The starting design is a 113-residue nanobody (VHH) modelled against coenzyme PQQ synthesis protein D (PqqD) from Amycolatopsis.

Target sequence: MRLIRRGRTAPMSVVPGRGVRVTRVDDGYTLIDARGRVLHLNITAAVMLDALVVGGLDGAVSATRERFGVGEDTARADAARLLRDLLDRKVVRWA

Starting design: QVQLVESGGGLVQPGRSLRLSCAASGYTFMYLFSAWYRQAPGKQRELVASIGDFGTTLYADSVKGRFTISRDNGKNTVYLQMNSLKPEDTAVYYCNVNYGEYWGQGTQVTVSS

Here is the predicted structure of the unmutated complex.
Amino acid sequence: MRLIRRGRTAPMSVVPGRGVRVTRVDDGYTLIDARGRVLHLNITAAVMLDALVVGGLDGAVSATRERFGVGEDTARADAARLLRDLLDRKVVRWA
Amino acid sequence: QVQLVESGGGLVQPGRSLRLSCAASGYTFMYLFSAWYRQAPGKQRELVASIGDFGTTLYADSVKGRFTISRDNGKNTVYLQMNSLKPEDTAVYYCNVNYGEYWGQGTQVTVSS
């Protein structure tokens, strides 16, 4: 599998997939896709999603490190895993 | 229909402050993710600041410590307080809500001697 890297002039970012609704609940977000399938994001994943939308992977790493005090390697692995999972589920799409 | 109205831009001297407002008409946006972007002539649009529901605020490195994003859900309004303005902050500023779904028209900020 090849990874395709976009240019450096703006971070690659995502937005919720078409028909996906993001709803706040007490302990994170609930994402509901167009078919009614439900995914819960805990507070850590919710923080990462918001950061992915505006700053891409680098933004999510920075937000995760700042908010939760984890090291860069851990934050990057967690954010990358979340991004892949959300893309695979089609609850986010490349902007 | 949701409309965003930006205000608060203008021409100011370096070192001064401006407060941008982005008011949403329509329903309450208590849980909408919001951001401010800016675009200077000949440059790509860039993130300035964002605010989410779980205390997630992000700032571009160039504005950290000088700009503050905030939200008043009771007024359906997102703010950008811009202190210690520099000529490099000159741009059209756009607000954006609901993860990119709604954009304002832009308000010009010009910082010049």
């Amino acid at each position: 599998m090849r990874l395709i890297r976009r240019g450096r002039t703006a971070p690659m970012s995502v937005v919720p997939g078409r028909g996906v609704r993001v709803t706040r609940v007490d302990d994170g977000y609930t994402l509901i896709d167009a078919r009614g399938r439900v995914l819960h994001l805990n507070i850590t994943a919710a923080v990462m999603l918001d950061a992915l939308v505006v700053g891409g992977l680098d933004g999510a790493v920075s937000a995760t490190r700042e908010r939760f005090g984890v090291g860069e390697d851990t934050a990057r692995a967690d954010a990358a895993r979340l991004l892949r999972d959300l893309l695979d589920r089609k609850v986010v799409r490349w902007a | 229909q949701v409309q965003l109205v930006e205000s608060g831009g203008g021409l100011v001297q370096p070192g001064r402050s401006l407060r941008l407002s982005c008011a949403a008409s329509g329903y309450t946006f208590m849980y909408l993710f919001s951001a401010w972007y800016r675009q200077a002539p000949g440059k790509q649009r860039e993130l300035v600041a964002s605010i989410g529901d779980f205390g997630t605020t992000l700032y571009a490195d160039s504005v950290k410590g000088r700009f503050t994003i905030s939200r008043d859900n009771g007024k359906n309004t997102v703010y950008l307080q811009m202190n210690s303005l520099k000529p490099e902050d000159t741009a059209v500023y756009y607000c954006n809500v609901n993860y990119g779904e709604y954009w304002g028209q832009g308000t010009q900020v010009t910082v010049s001697s």

Numbering runs sequentially along each chain, without an antibody scheme. The binder lies across a target helix and neighbouring strands. Its Phe33 (CDR1), Leu47 (framework), and Ser50, Thr56 and Leu58 (CDR2) meet the helix between target Val47 and Val54. Binder Tyr31 and Asp53 touch target Arg24 on a strand, while binder Phe54 (CDR2) and Tyr99 (CDR3) reach both helix and strands. Every structure and outcome here is computed, and none is confirmed by experiment.

## Positions 54 and 58

Q: Does changing binder Phe54 to Asp and Leu58 to Met weaken or strengthen predicted binding?

A: It weakens it greatly. Phe54 sits among target Arg24, Gly28, Tyr29, Ile43 and Ala46, and Leu58 touches target Ala51. The mutant cannot be placed reliably. A carboxylate probably suits that largely nonpolar site poorly, though the two changes are not separated.

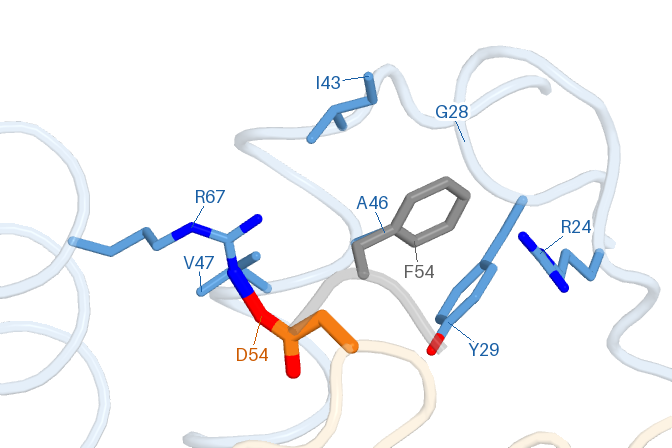
Phe54 to Asp near target Arg24, Tyr29 and Ile43, with the old side chain gray, the new one orange and target residues blue. Only one of the repeated predictions is pictured each time, with dashes for its possible hydrogen bonds; the text goes by what most predictions agree on, which may be fewer bonds.

## Position 33

Q: Does changing binder Phe33 to Leu impair predicted binding?

A: No, it improves it greatly, and this mutant becomes the running best. Both side chains rest against target Asp50, Val53 and Val54, so the contacts alone do not explain the gain. A smaller, branched hydrocarbon may fit the helix surface more comfortably than a ring.

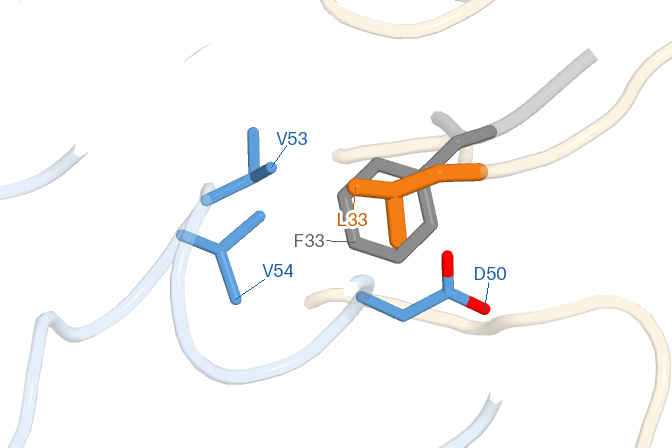
Phe33 to Leu beside target Asp50, Val53 and Val54.

## Position 99

Q: Is predicted binding lower or higher after changing binder Tyr99 to Ser?

A: Much lower. Tyrosine lies against target Pro16, Val22, Asp50 and Val53 and hydrogen bonds to target Tyr29 and Asp50. With serine, no dependable arrangement emerges. It keeps a hydroxyl but presumably lacks the ring's reach and surface.

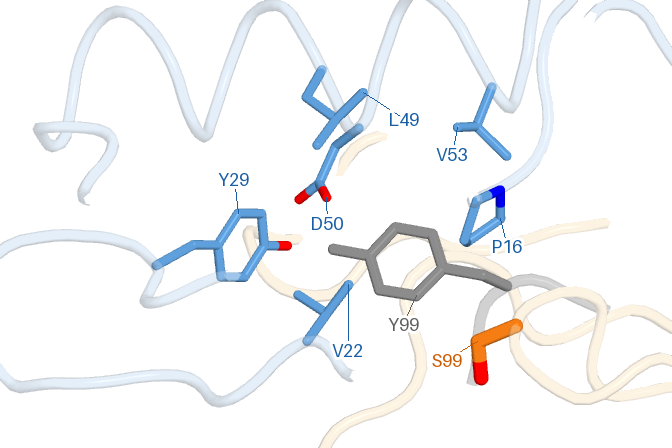
Tyr99 to Ser near target Pro16, Val22, Tyr29 and Asp50.

## Position 99

Q: Would changing binder Tyr99 to Asn tighten or loosen the modelled grip?

A: Loosen it, by a lot. The binder sits differently, with asparagine hydrogen bonding to target Ser13 and touching target Val15 and Ala95. These new partners apparently cannot make up for the site tyrosine fills.

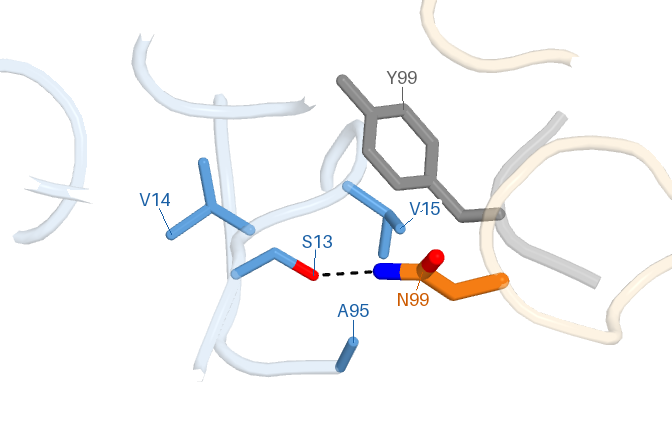
Tyr99 to Asn near target Ser13, Val15 and Ala95, with the old binder laid onto the new pose.

## Position 33

Q: Does changing binder Leu33 to Arg raise, lower or preserve predicted binding?

A: It lowers it sharply. Leucine's contacts with target Asp50, Val53 and Val54 give way to an uncertain placement. Arginine could in principle pair with the aspartate, but its long, charged side chain likely suits the valines poorly.

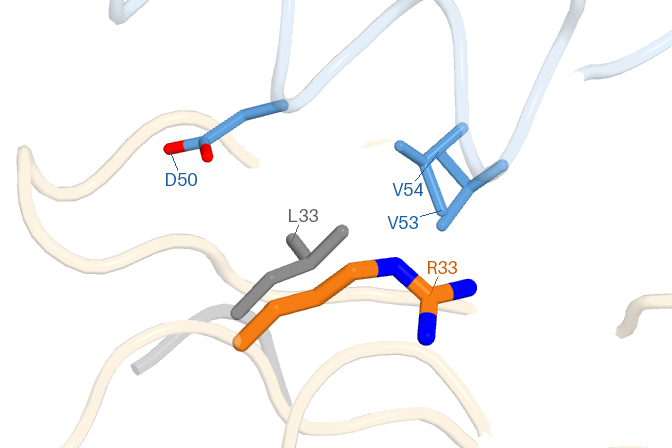
Leu33 to Arg beside target Asp50, Val53 and Val54.

## Positions 53 and 54

Q: Does changing binder Asp53 to Glu and Phe54 to Lys weaken or strengthen computed binding?

A: It weakens it severely. In the running best, Asp53 forms a salt bridge with target Arg24, which Phe54 also touches. The mutant has no convincing docked position. Glutamate keeps the charge, so suspicion falls on lysine beside an arginine and nonpolar residues, but neither change is tested alone.

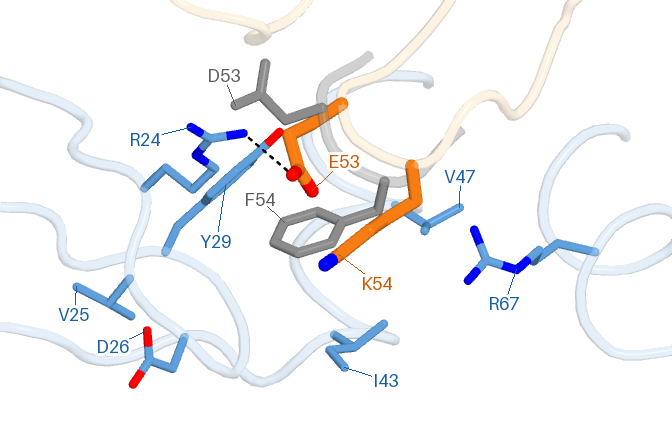
Asp53 to Glu and Phe54 to Lys near target Arg24, Tyr29 and Ile43.

## Position 50

Q: Is changing binder Ser50 to Asp expected to impair binding?

A: Yes, heavily. Serine sits against target Val54, whereas the mutant's placement is unresolved. Aspartate adds bulk and charge beside a nonpolar side chain, and either could be costly.

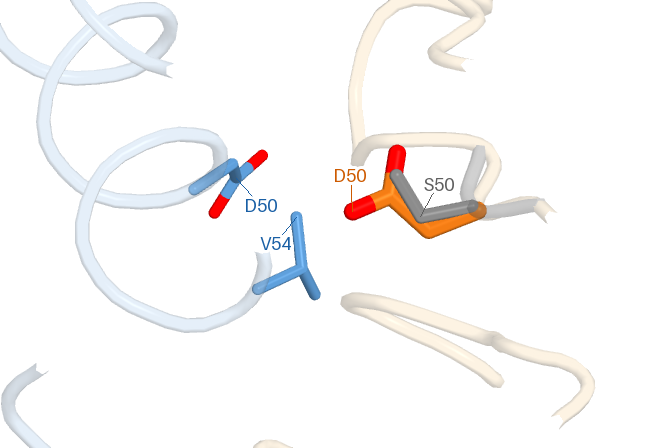
Ser50 to Asp near target Asp50 and Val54, with the mutant laid onto the earlier design's pose.

## Position 100

Q: Is modelled binding lower or higher after changing binder Gly100 to Gln?

A: Higher, and Gln100 joins Leu33 in the running best. Glycine makes no consistent contact, while glutamine brushes target Val15 and Val53. Binder Tyr99 also gains contact with target Leu49. The side chain may extend the interface, or replacing flexible glycine may steady CDR3.

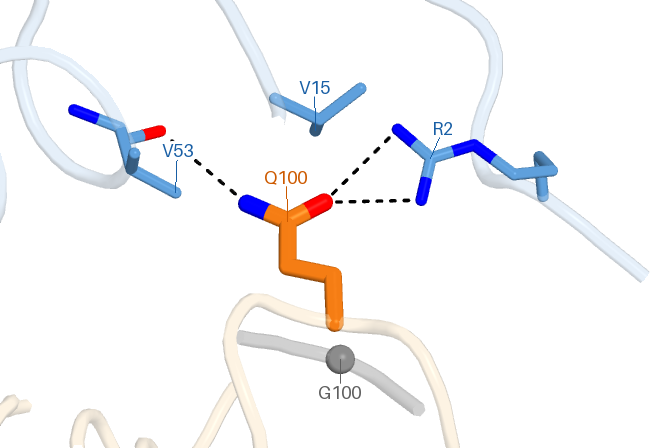
Gly100 to Gln near target Val15 and Val53.

## Positions 52 and 54

Q: Would changing binder Gly52 to Asp and Phe54 to Met tighten or loosen the predicted grip?

A: Tighten it, and both changes enter the running best. Flexible, nonpolar methionine keeps phenylalanine's partners, including the backbone hydrogen bond to target Arg67, and adds target Val47. Asp52 presses against target Asp50, which glycine only grazes, although like charges normally repel.

Elsewhere, binder Leu32 gains target Thr23 and Tyr29, and binder Thr56 hydrogen bonds to target Arg67. Binder Tyr99 loses its hydrogen bond to target Tyr29 and its contact with target Leu49. The gains seem to outweigh the costs, but neither change can be credited alone.

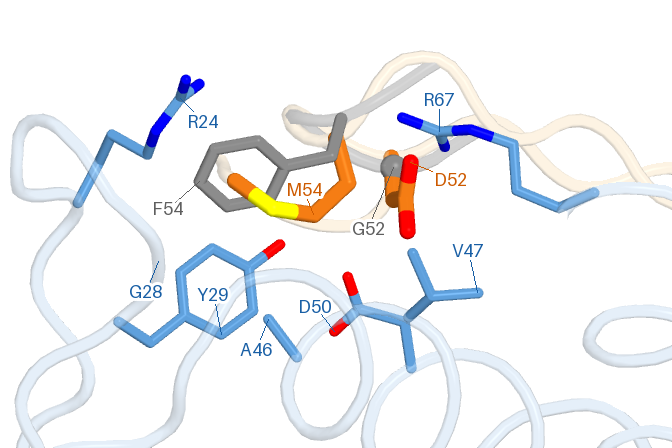
Gly52 to Asp and Phe54 to Met near target Tyr29, Val47, Asp50 and Arg67.

## Positions 35 and 99

Q: Does changing binder Ala35 to Leu and Tyr99 to Met raise, lower or preserve computed binding?

A: It lowers it greatly, leaving no trustworthy model of the complex. Ala35 just reaches target Val54, so leucine may crowd it. Methionine lacks Tyr99's ring and its hydroxyl for bonding to target Asp50. Either change could be responsible.

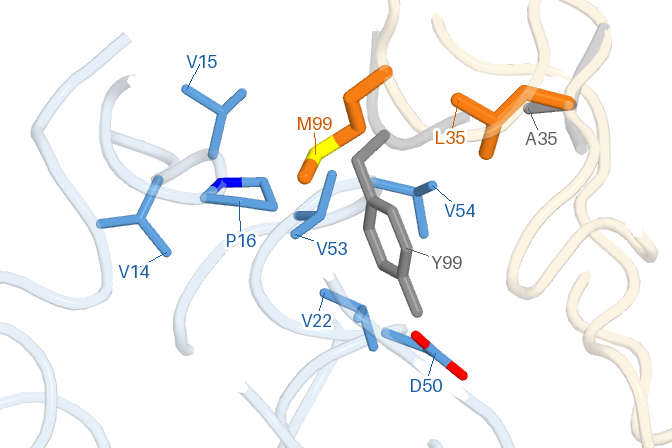
Ala35 to Leu and Tyr99 to Met near target Pro16, Asp50 and Val54, with the mutant laid onto the earlier design's pose.

## Position 32

Q: Does changing binder Leu32 to Phe weaken or strengthen predicted binding?

A: It weakens it substantially. Both residues touch target Val22, Thr23 and Tyr29, so the contacts leave the loss unexplained. The rigid ring may fit these strands less well.

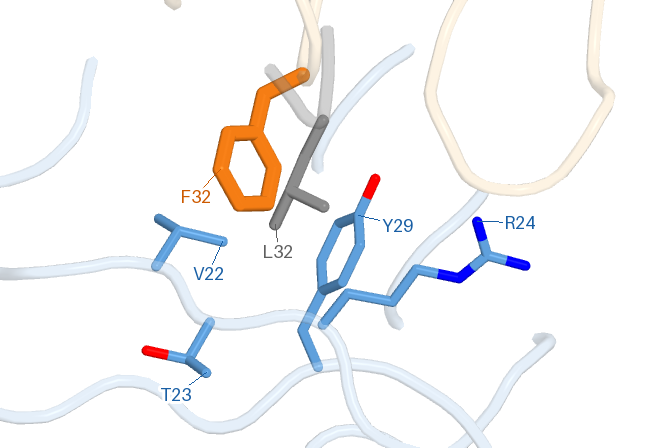
Leu32 to Phe beside target Val22, Thr23 and Tyr29.

## Position 50

Q: Does changing binder Ser50 to Ile impair modelled binding?

A: Yes, severely. Serine's partner, target Val54, might seem to invite a hydrophobic neighbour, yet the mutant finds no reliable seat. Since aspartate also fares badly, limited room is a likelier explanation than charge alone.

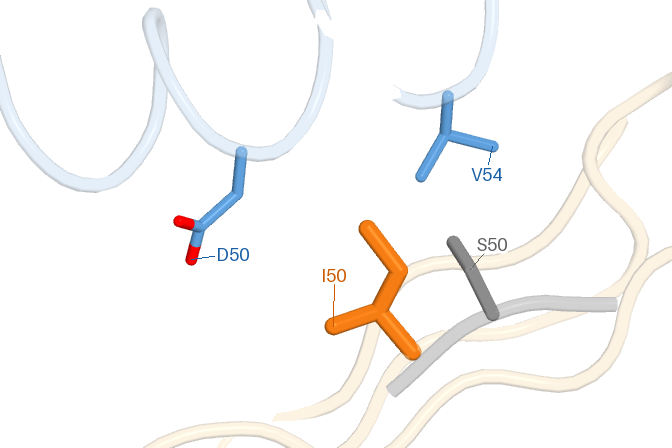
Ser50 to Ile near target Asp50 and Val54.

## Position 33

Q: Is computed binding lower or higher after changing binder Leu33 to Ala?

A: Far lower, and the binder's position becomes doubtful. A methyl group probably cannot cover target Asp50, Val53 and Val54 as leucine does. Taken with phenylalanine and arginine, this suggests a need for a medium-sized nonpolar side chain.

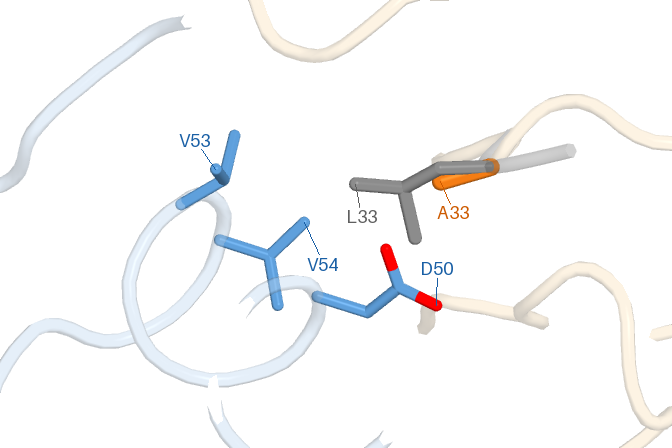
Leu33 to Ala near target Asp50, Val53 and Val54, with the mutant laid onto the earlier design's pose.

## Position 58

Q: Would changing binder Leu58 to Trp tighten or loosen the predicted grip?

A: Loosen it greatly. Leucine now rests on target Ala51 and Ala63, while the mutant cannot be positioned with certainty. These helical alanines may form too shallow a surface for a bulky indole.

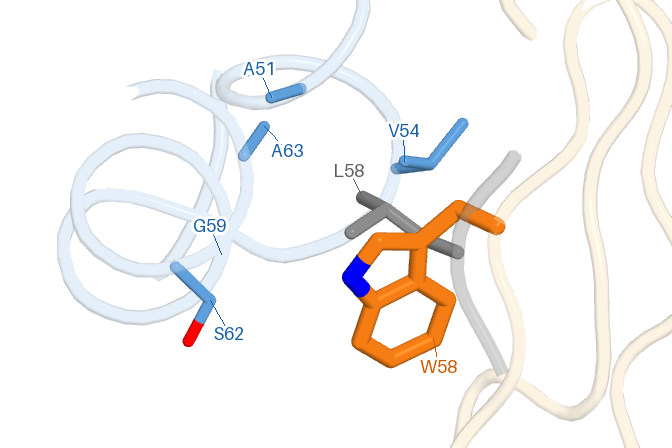
Leu58 to Trp near target Ala51, Gly59 and Ala63.

## Positions 32 and 99

Q: Does changing binder Leu32 to Gln and Tyr99 to Ile raise, lower or preserve expected binding?

A: It lowers it steeply, with no clear binding arrangement. Glutamine puts a polar amide where leucine meets target Val22, Thr23 and Tyr29, and isoleucine's side chain cannot hydrogen bond to target Asp50. Their shares of the loss are unknown.

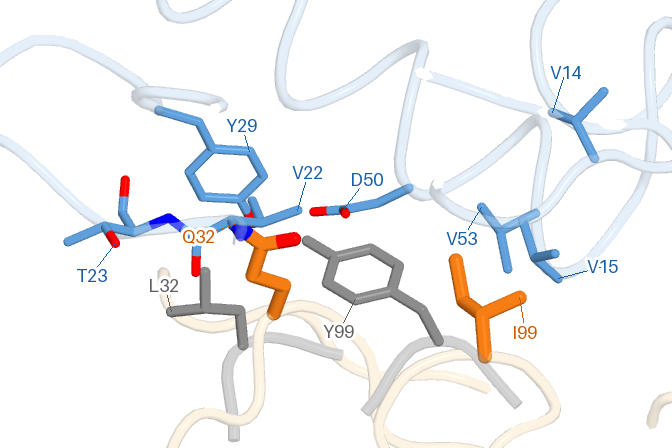
Leu32 to Gln and Tyr99 to Ile near target Val22, Tyr29 and Asp50, with the mutant laid onto the earlier design's pose.

## Position 99

Q: Does changing binder Tyr99 to Trp weaken or strengthen modelled binding?

A: It weakens it, though less drastically than the other replacements here. Tryptophan keeps target Pro16, Val22 and Val53, adds target Tyr29, and still hydrogen bonds to target Asp50 without lying against it. Binder Leu32 trades target Val22 and Thr23 for Arg24, and binder Asp53 loses its backbone hydrogen bond to that arginine. The larger ring seems to do much of tyrosine's job while disturbing its neighbours.

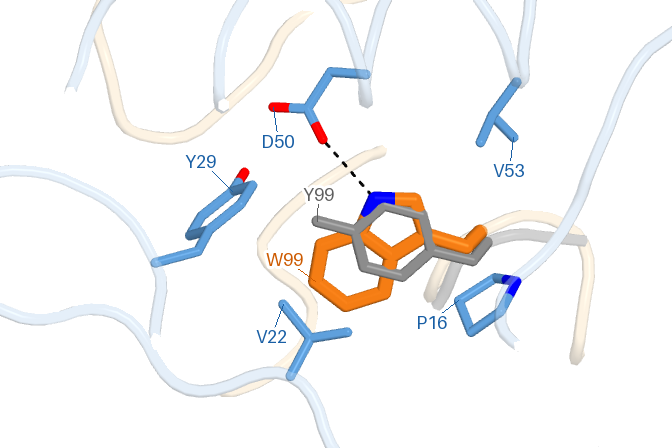
Tyr99 to Trp among target Pro16, Val22, Tyr29, Asp50 and Val53.

## Position 100

Q: Does changing binder Gln100 to Ser impair predicted binding?

A: Yes. In the running best, glutamine now lies against target Val15 and Val53 and hydrogen bonds to the latter's backbone. Serine, probably too short, holds no lasting contact. Binder Leu32 and Asp53 also lose contacts, and a new salt bridge from binder Glu101 to target Arg93 does not compensate.

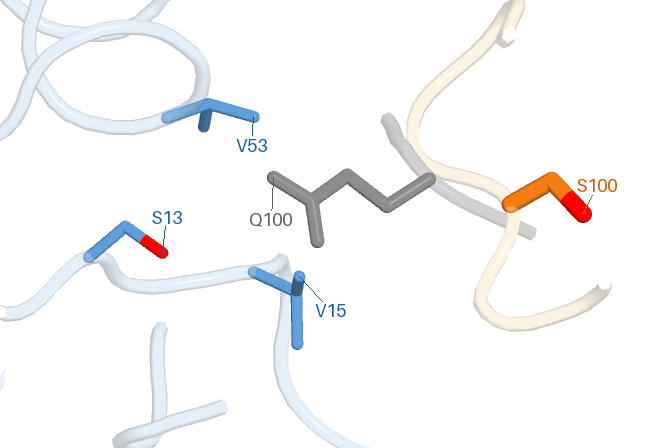
Gln100 to Ser near target Ser13, Val15 and Val53.

## Position 52

Q: Is predicted binding lower or higher after changing binder Asp52 to Glu?

A: Much lower. Glutamate stays against the like-charged target Asp50 and gains a salt bridge with target Arg67. However, binder Asp53 loses its backbone hydrogen bond to target Arg24, and binder Met54 loses target Gly28. The extra length may nudge CDR2 out of place.

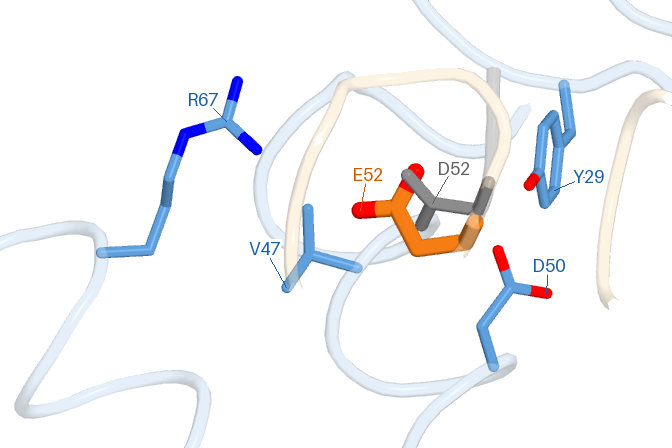
Asp52 to Glu near target Asp50 and Arg67.

## What this target wants

The best design in the series carries Phe33 to Leu, Gly52 to Asp, Phe54 to Met and Gly100 to Gln. It is predicted to bind far better than the start, with a confidently modelled interface.

Final design: QVQLVESGGGLVQPGRSLRLSCAASGYTFMYLLSAWYRQAPGKQRELVASIDDMGTTLYADSVKGRFTISRDNGKNTVYLQMNSLKPEDTAVYYCNVNYQEYWGQGTQVTVSS

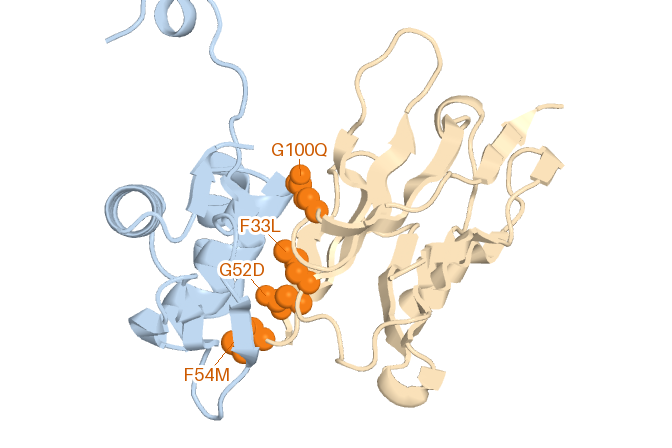
The whole final complex, with the target pale blue, the binder pale orange and side chains that differ from the start as orange spheres.

The predictions favor closely sized side chains along the target helix: a medium nonpolar Leu33, a small Ser50 and a moderately sized Leu58 on the binder. Against the strands, they prefer binder Leu32 to a phenyl ring. In CDR3, they favor Tyr99, which combines an aromatic surface with a hydrogen bond to target Asp50, and Gln100, which is long enough to reach the backbone of target Val53.

In CDR2, the favored arrangement pairs binder Asp53 with target Arg24, bonds binder Thr56 to target Arg67, and sets a nonpolar residue at binder position 54 between strands and helix. Met54 and Asp52 are supported as an improvement only together.

The predictions disfavor replacing binder Tyr99, shrinking or charging position 33, shortening position 100, and enlarging positions 32, 50 or 58 or lengthening Asp52. Charge at binder position 54 also looks unfavorable, though it appears only in paired changes. A new salt bridge is no assurance of better predicted binding when existing contacts are lost along with it.